Engineer: The target is an S-protein homolog from Kalanchoe fedtschenkoi: MRSLLLIALVCTWVLNGDAETNEDLQWAKTHVRLFNKSERGVSMVEQCWSSDDDLGPHTVGFGQYYEFTFRPNWWGTTKFMCKVMFNNDGVWKYFLAYKYWRDSPVCAAKRQCDWDVNETQACRFDGQVCIKYT
The starting design is a 71-residue minibinder: QLQQLSPDTGISASDLRDMIEMLSDYIRRRAAQAARNAGSAQSPAQAQRDRAEERQDRAMLRALEEYRRRQ

In silico complex, binder last:
């Protein structure tokens, strides 16, 4: 009786594995957030893209954030570039918002990479990577 | 205007190459879209604006390719 119940429970768990669980095991989504930390308190327009996806432009109010998600490829080559413009001034700034070898050692535990973005630089939440615009 | 990429911004050489490559691909796709938009424009004025956008993007591509060669 107990052995048959345990076998049935294990089989149903294994056979009915949640698709979300499988994504967590290997192709788990990585979250990236861009926080508008403007030194002037103005709006930010941002647009991010990879080789495969262009996520389009979004307006982010001061103190708010834009979030996107993706599944890193299993070769570790997925990269996202972002451009930002503050106060609709027509001047775009660029930074590499995700690169597996640079970012996954810090961001992988939570599957989350957050950036504080202002007019002169973007800093990853841990402070170890800051990218000054040119 | 496209901001000039530079190693003195704290970007590693590997990251700079990746950024240049990704920017070039992005601009190339945008130029192709502008050309398609010019071909389907509903007015001659719109078509001229779309072709001007494409020319600007192609000029940016040439500048990025020159910058890459110097790296």
How does it sit?

Analyst: Mostly on its first helix. The binder's Asp15 and Asp18 form salt bridges with target Lys99, and Asp15 also pairs with target Arg102. Its Met19, Met22, Leu23 and Tyr26 cover strands bearing the target's Trp49, Met81, Tyr94 and Leu96, while its N-terminal loop lies along the target's C-terminus. All structures and outcomes here are computed predictions, not measurements.

Engineer: What happens with Gln3Ile, Gln4His and Asp18Met in the binder?

Analyst: The modelled interface deteriorates sharply, leaving no reliable pose. The loop glutamines lay near target Thr134, and Asp18 paired with target Lys99. Methionine cannot form that salt bridge, though the blame could be shared.

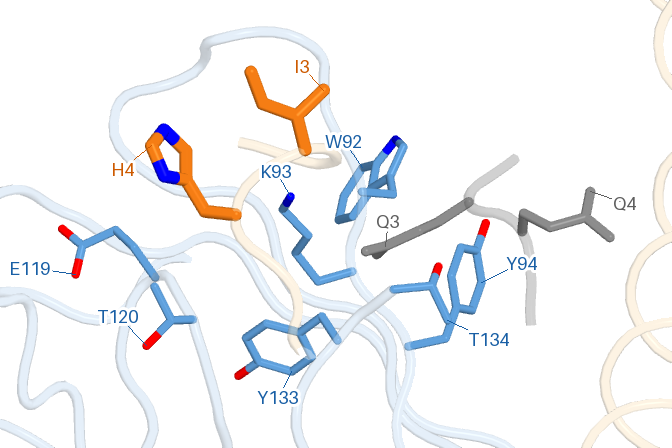
Gln3Ile and Gln4His on the earlier pose near target Tyr133 and Thr134, with old side chains gray, new ones orange and target residues blue. Only one of the repeated predictions is pictured each time, with dashes for its possible hydrogen bonds; the text follows the consensus of the predictions, so the two can differ.

Engineer: And Asp15Glu, Asp18Asn and Leu23Ile?

Analyst: They are expected to reduce affinity greatly, and the placement becomes uncertain. One acid facing target Lys99 lengthens, the other loses its charge, and the side chain against target Trp49 and Tyr94 changes shape. Their effects cannot be separated.

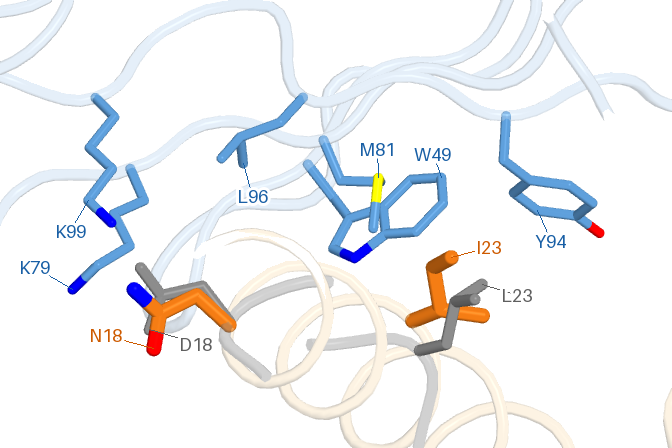
Leu23Ile and Asp18Asn on the earlier pose, with target Trp49, Tyr94 and Lys99.

Engineer: What about Gln1Tyr, Ile11Leu and Asp18Ser?

Analyst: That set is predicted to be very harmful. Gln1 had no stable contact, Ile11 rested on target Ile131, and serine removes the charge facing target Lys99. With no dependable pose, that charge is only a suspect.

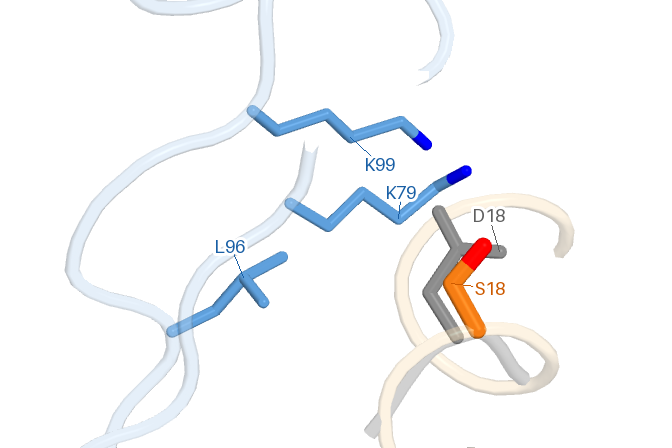
Asp18Ser beside target Lys79, Leu96 and Lys99.

Engineer: How do Gln3Met, Leu23Tyr and Tyr26Met fare?

Analyst: The modelled interface deteriorates, and the pose is unresolved. Tyrosine adds bulk where Leu23 met target Trp49 and Tyr94, while methionine cannot keep Tyr26's hydrogen bond to target Lys83. Either might matter, as might the loop replacement.

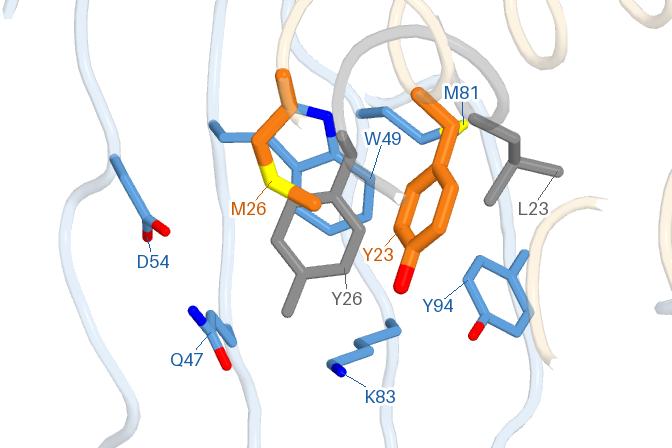
Leu23Tyr and Tyr26Met near target Trp49, Lys83 and Tyr94.

Engineer: What does Asp18Asn do alone?

Analyst: It is expected to reduce affinity severely, with no trustworthy pose. Asparagine is about the size of aspartate but neutral, so the likely cause is the missing negative charge beside target Lys79 and Lys99.

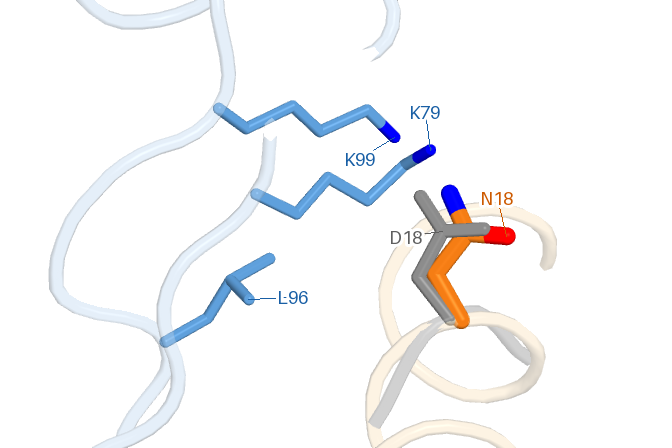
Asp18Asn on the earlier pose, with target Lys79, Leu96 and Lys99.

Engineer: And Gln3Glu, Met22Ile and Arg29Tyr?

Analyst: Together they are predicted to be strongly harmful, and the binder finds no clear position. Gln3 touched target Thr134, and Arg29 only grazed the target. Met22 lay across the target's Lys79, Phe80 and Met81, where shorter, branched isoleucine may fit poorly, but that replacement is not isolated.

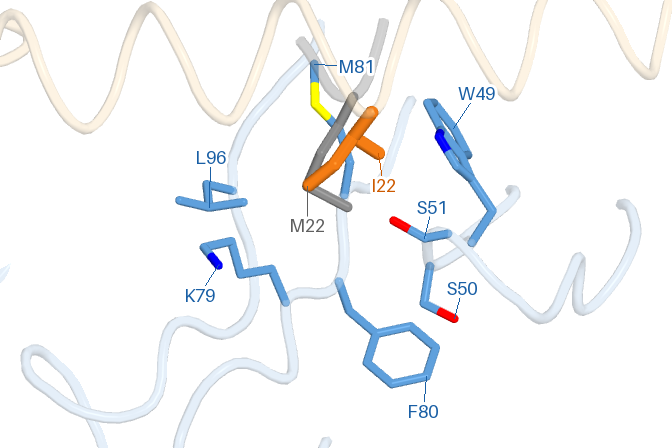
Met22Ile near target Lys79, Phe80 and Met81.

Engineer: What comes of Gln3Arg, Asp15Phe and Asp18Glu?

Analyst: A large deterioration of the modelled interface, with no convincing pose. Phenylalanine cannot make Asp15's salt bridges to target Lys99 and Arg102. Glutamate keeps the charge at 18, but in this company we cannot tell whether its extra length is tolerated.

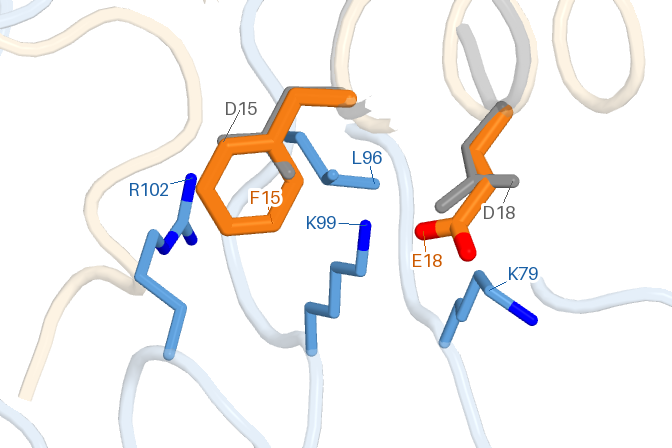
Asp18Glu and Asp15Phe on the earlier pose, with target Lys99 and Arg102.

Engineer: How about Ser6Pro, Arg30Thr and Glu53Asp?

Analyst: The modelled interface improves greatly, and this variant becomes the baseline. Arg30 put a positive charge near target Lys83, whereas neutral threonine just brushes target Asp54. In the binder's second helix, Glu53 had no lasting contact, but Asp53 touches and hydrogen-bonds to target Trp92. Pro6 makes no stable contact, and the binder's Tyr26 switches its hydrogen bond from target Lys83 to Gln47. Less repulsion and a new anchor are both plausible reasons, though no replacement can take sole credit.

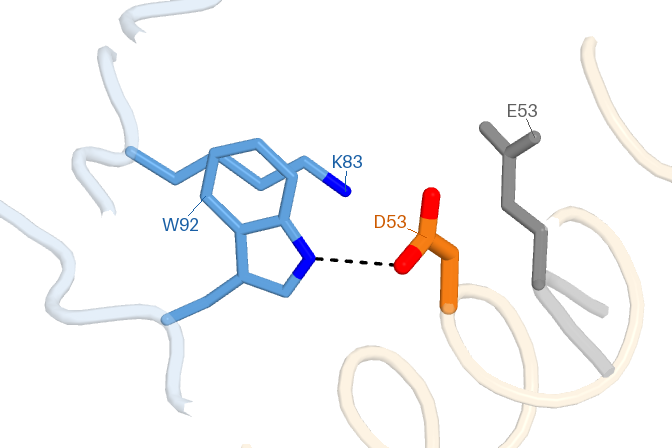
Glu53Asp near target Lys83 and Trp92, with the old binder laid onto the new pose.

Engineer: On that baseline, what does Asp18Met do?

Analyst: It is predicted to be very harmful. Methionine lies against the target's Lys79, Leu96 and Lys99, but the salt bridge is gone, as are hydrogen bonds from the binder's second helix to target Trp92 and Tyr94. Nonpolar contact apparently cannot substitute for charge here.

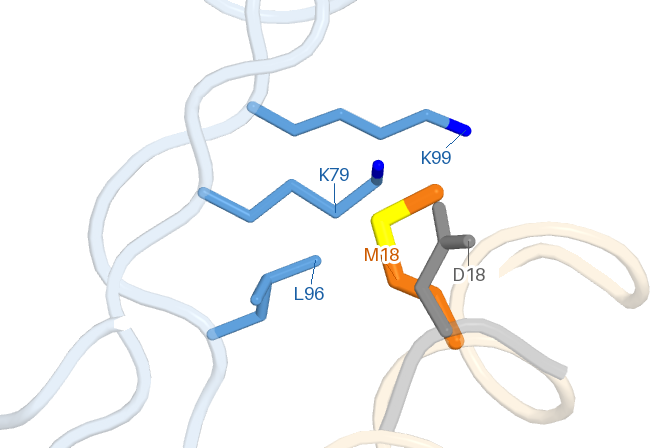
Asp18Met among target Lys79, Leu96 and Lys99.

Engineer: And Arg29Asp, Asp57Pro and Met60Phe?

Analyst: These are expected to reduce affinity. Position 29 loses its hydrogen bonds to the backbone of target Ser50 and Ser51. Proline gives up Asp57's salt bridge to target Lys83 and hydrogen bonds to target Tyr94, and may distort the helix. Phe60 keeps methionine's contact with target Tyr94 and reaches Tyr133, but the losses seem to outweigh that.

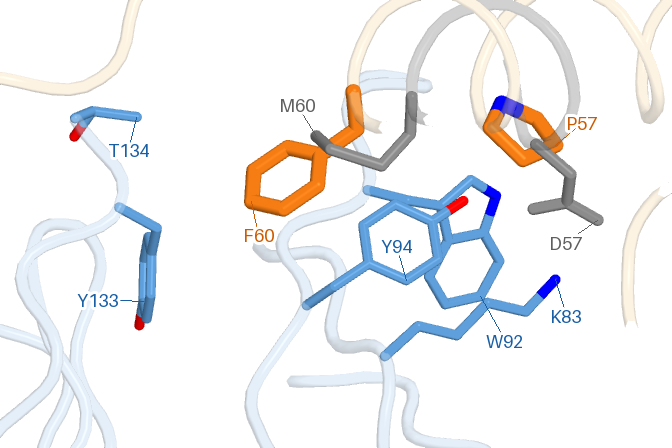
Met60Phe and Asp57Pro near target Lys83, Tyr94 and Tyr133.

Engineer: What about Met60Glu?

Analyst: The modelled interface deteriorates badly. Methionine rested on target Tyr94, while glutamate finds no stable partner. The binder shifts, and its Asp53 loses the hydrogen bond to target Trp92. A carboxylate is probably a poor match for that aromatic face.

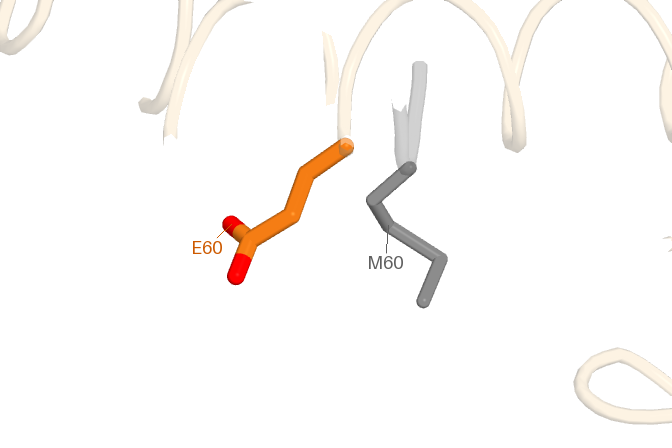
Met60Glu, with the old binder laid onto the new pose and no target residue close enough to draw.

Engineer: How do Asp18Gly, Thr30Ser and Asp57Thr turn out?

Analyst: A steep fall in affinity is expected, and no pose is reliable. Thr30 hardly touched the target, but the two aspartates paired with target Lys99 and Lys83. Removing their charges is a likely cause, and glycine may also loosen the first helix.

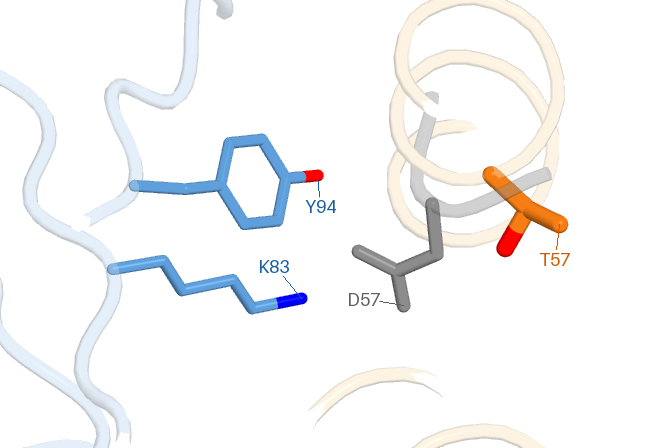
Asp57Thr on the earlier pose, with target Lys83 and Tyr94.

Engineer: And Ser14Asp, Met19Phe and Asp53Met?

Analyst: The combination is predicted to be highly harmful. Asp14 hydrogen-bonds to target Lys99 through its backbone, without adding a salt bridge. Phe19 keeps target Met81 and Phe95 but trades Leu96 for Tyr94, and Met53 lets go of target Trp92. The pose shifts, perhaps from the bulkier ring, the lost anchor or both.

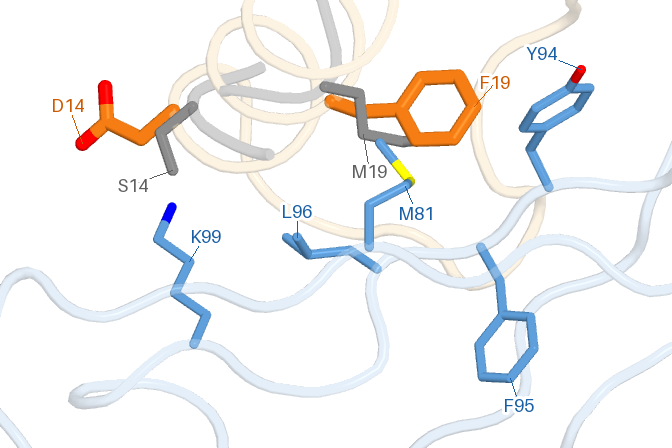
Met19Phe and Ser14Asp near target Met81, Phe95, Leu96 and Lys99.

Engineer: What does Tyr26Phe do?

Analyst: It makes the modelled interface deteriorate sharply. The ring still meets target Trp49 but leaves Lys83, and without the hydroxyl there is no hydrogen bond to target Gln47. The binder's Asp53 also loses target Trp92, suggesting that the hydroxyl helps seat both helices.

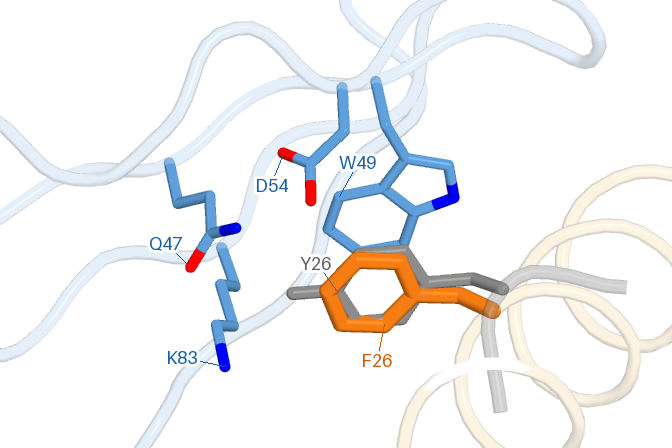
Tyr26Phe beside target Gln47, Trp49 and Lys83.

Engineer: What about Asp15Glu, Gln56Ser and Met60Tyr?

Analyst: They are predicted to be harmless overall, with no real gain, so the baseline stays. Glu15 keeps the salt bridge to target Arg102 but not to Lys99, which also loses its hydrogen bond from binder Ser14. Ser56 hydrogen-bonds to target Tyr94, where glutamine reached the backbone of target Gly90 and Trp92. Tyr60 stays on target Tyr94. Gains and losses may be cancelling.

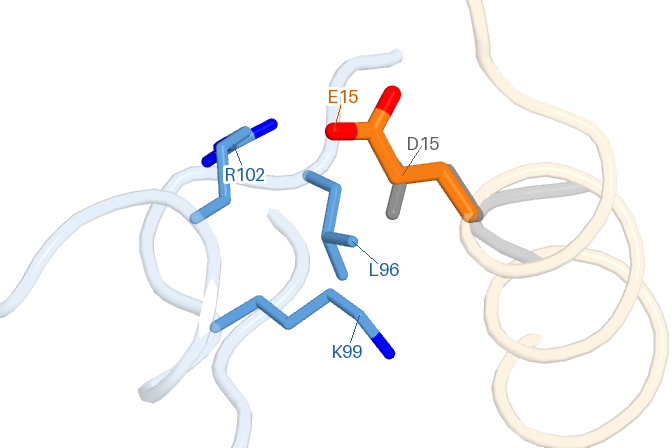
Asp15Glu near target Leu96, Lys99 and Arg102.

Engineer: And Met19Ile, Tyr26Phe and Asp53Ser?

Analyst: They are expected to reduce affinity greatly, leaving the pose undetermined. Tyr26Phe was already damaging in the model by itself. This variant also alters the contacts with target Met81, Phe95, Leu96 and Trp92, at an unknown further cost.

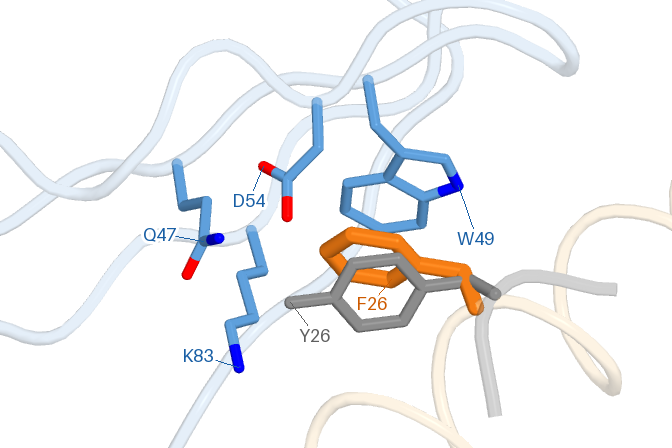
Tyr26Phe with target Gln47, Trp49, Asp54 and Lys83.

Engineer: How does Gln56Ile fare?

Analyst: The predicted harm is large. Isoleucine's side chain cannot make glutamine's hydrogen bonds to the backbone of target Gly90 and Trp92, and it finds no lasting contact. The binder moves, and its Asp53 loses the hydrogen bond to target Trp92. Since serine was tolerated in combination, a hydrogen-bonding side chain may be what matters.

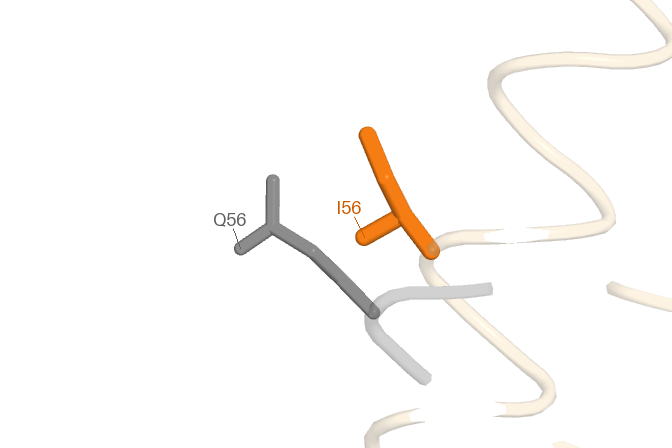
Gln56Ile, with the old binder laid onto the new pose and no target residue near enough to show.

Engineer: What does Met60Tyr do alone?

Analyst: It is expected to enhance affinity, and it joins the baseline. Tyrosine lies against target Tyr94 as methionine did, perhaps with a broader face. The binder's Pro6 and Asp8 gain contact with target Lys132, while its Met22 leaves target Trp49. Similar shifts accompanied Met60Phe in a poorer variant, so the contacts only partly explain the gain. It does suggest that Asp15Glu, Gln56Ser or both offset the benefit earlier.

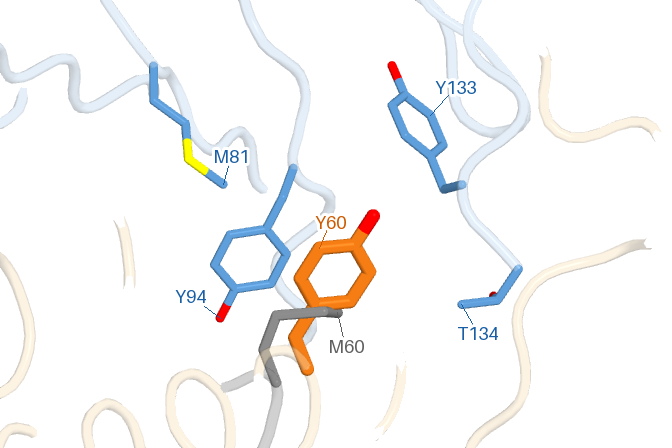
Met60Tyr near target Met81, Tyr94 and Tyr133.

Engineer: And Thr9Ser?

Analyst: The modelled interface is essentially unchanged, so the baseline keeps threonine. Serine drops the side-chain hydrogen bond to the backbone of target Lys132 but retains the backbone-to-backbone one, which may be enough to hold the loop.

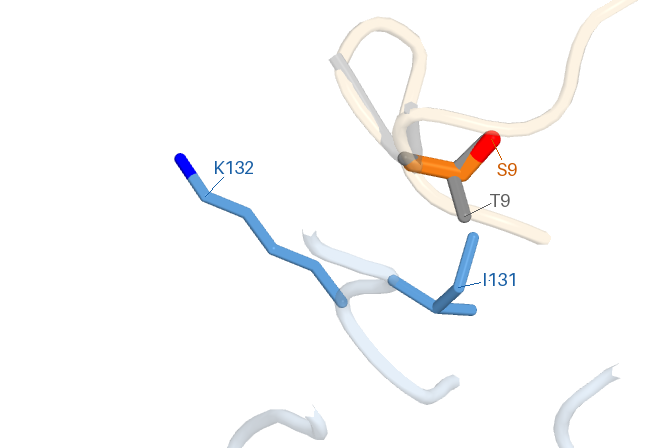
Thr9Ser beside target Ile131 and Lys132.

Engineer: Which design comes out best?

Analyst: The one carrying Ser6Pro, Arg30Thr, Glu53Asp and Met60Tyr, with a confidently modelled interface far better than the start's: QLQQLPPDTGISASDLRDMIEMLSDYIRRTAAQAARNAGSAQSPAQAQRDRADERQDRAYLRALEEYRRRQ

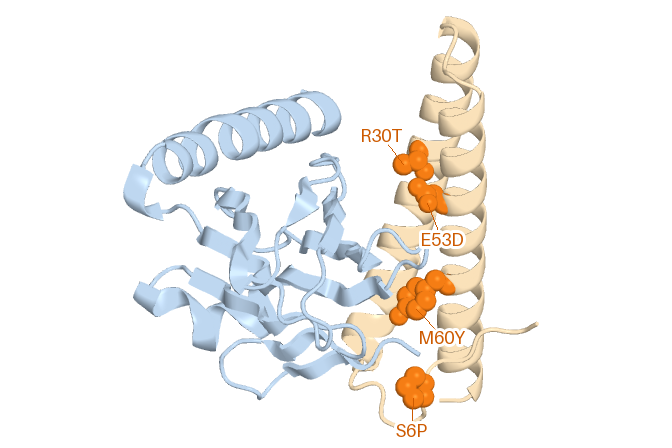
The final complex, with the target pale blue, the binder pale orange and side chains that differ from the start as orange spheres.

Engineer: So what does this target want from a binder?

Analyst: The predictions favor acids facing its basic patch: Asp18 against target Lys99 and, with less direct evidence, Asp15 against Lys99 and Arg102. Beside them, the binder's Met19, Met22 and Leu23 supply a nonpolar face around target Met81, though none was varied alone. Position 26 favors tyrosine, with its hydroxyl reaching target Gln47.

On the second helix, the predictions favor a hydrogen-bonding side chain at 56 and tyrosine at 60 against target Tyr94. The binder's Asp53 at target Trp92, Asp57 at target Lys83 and Arg29 at the target's Ser50 and Ser51 look useful, but were only changed in groups. Loop position 9 accepts threonine or serine.

They argue against neutralizing 18, removing the hydroxyl at 26, or placing isoleucine at 56 or glutamate at 60. More tentatively, they favor keeping the binder's positive charges away from target Lys83.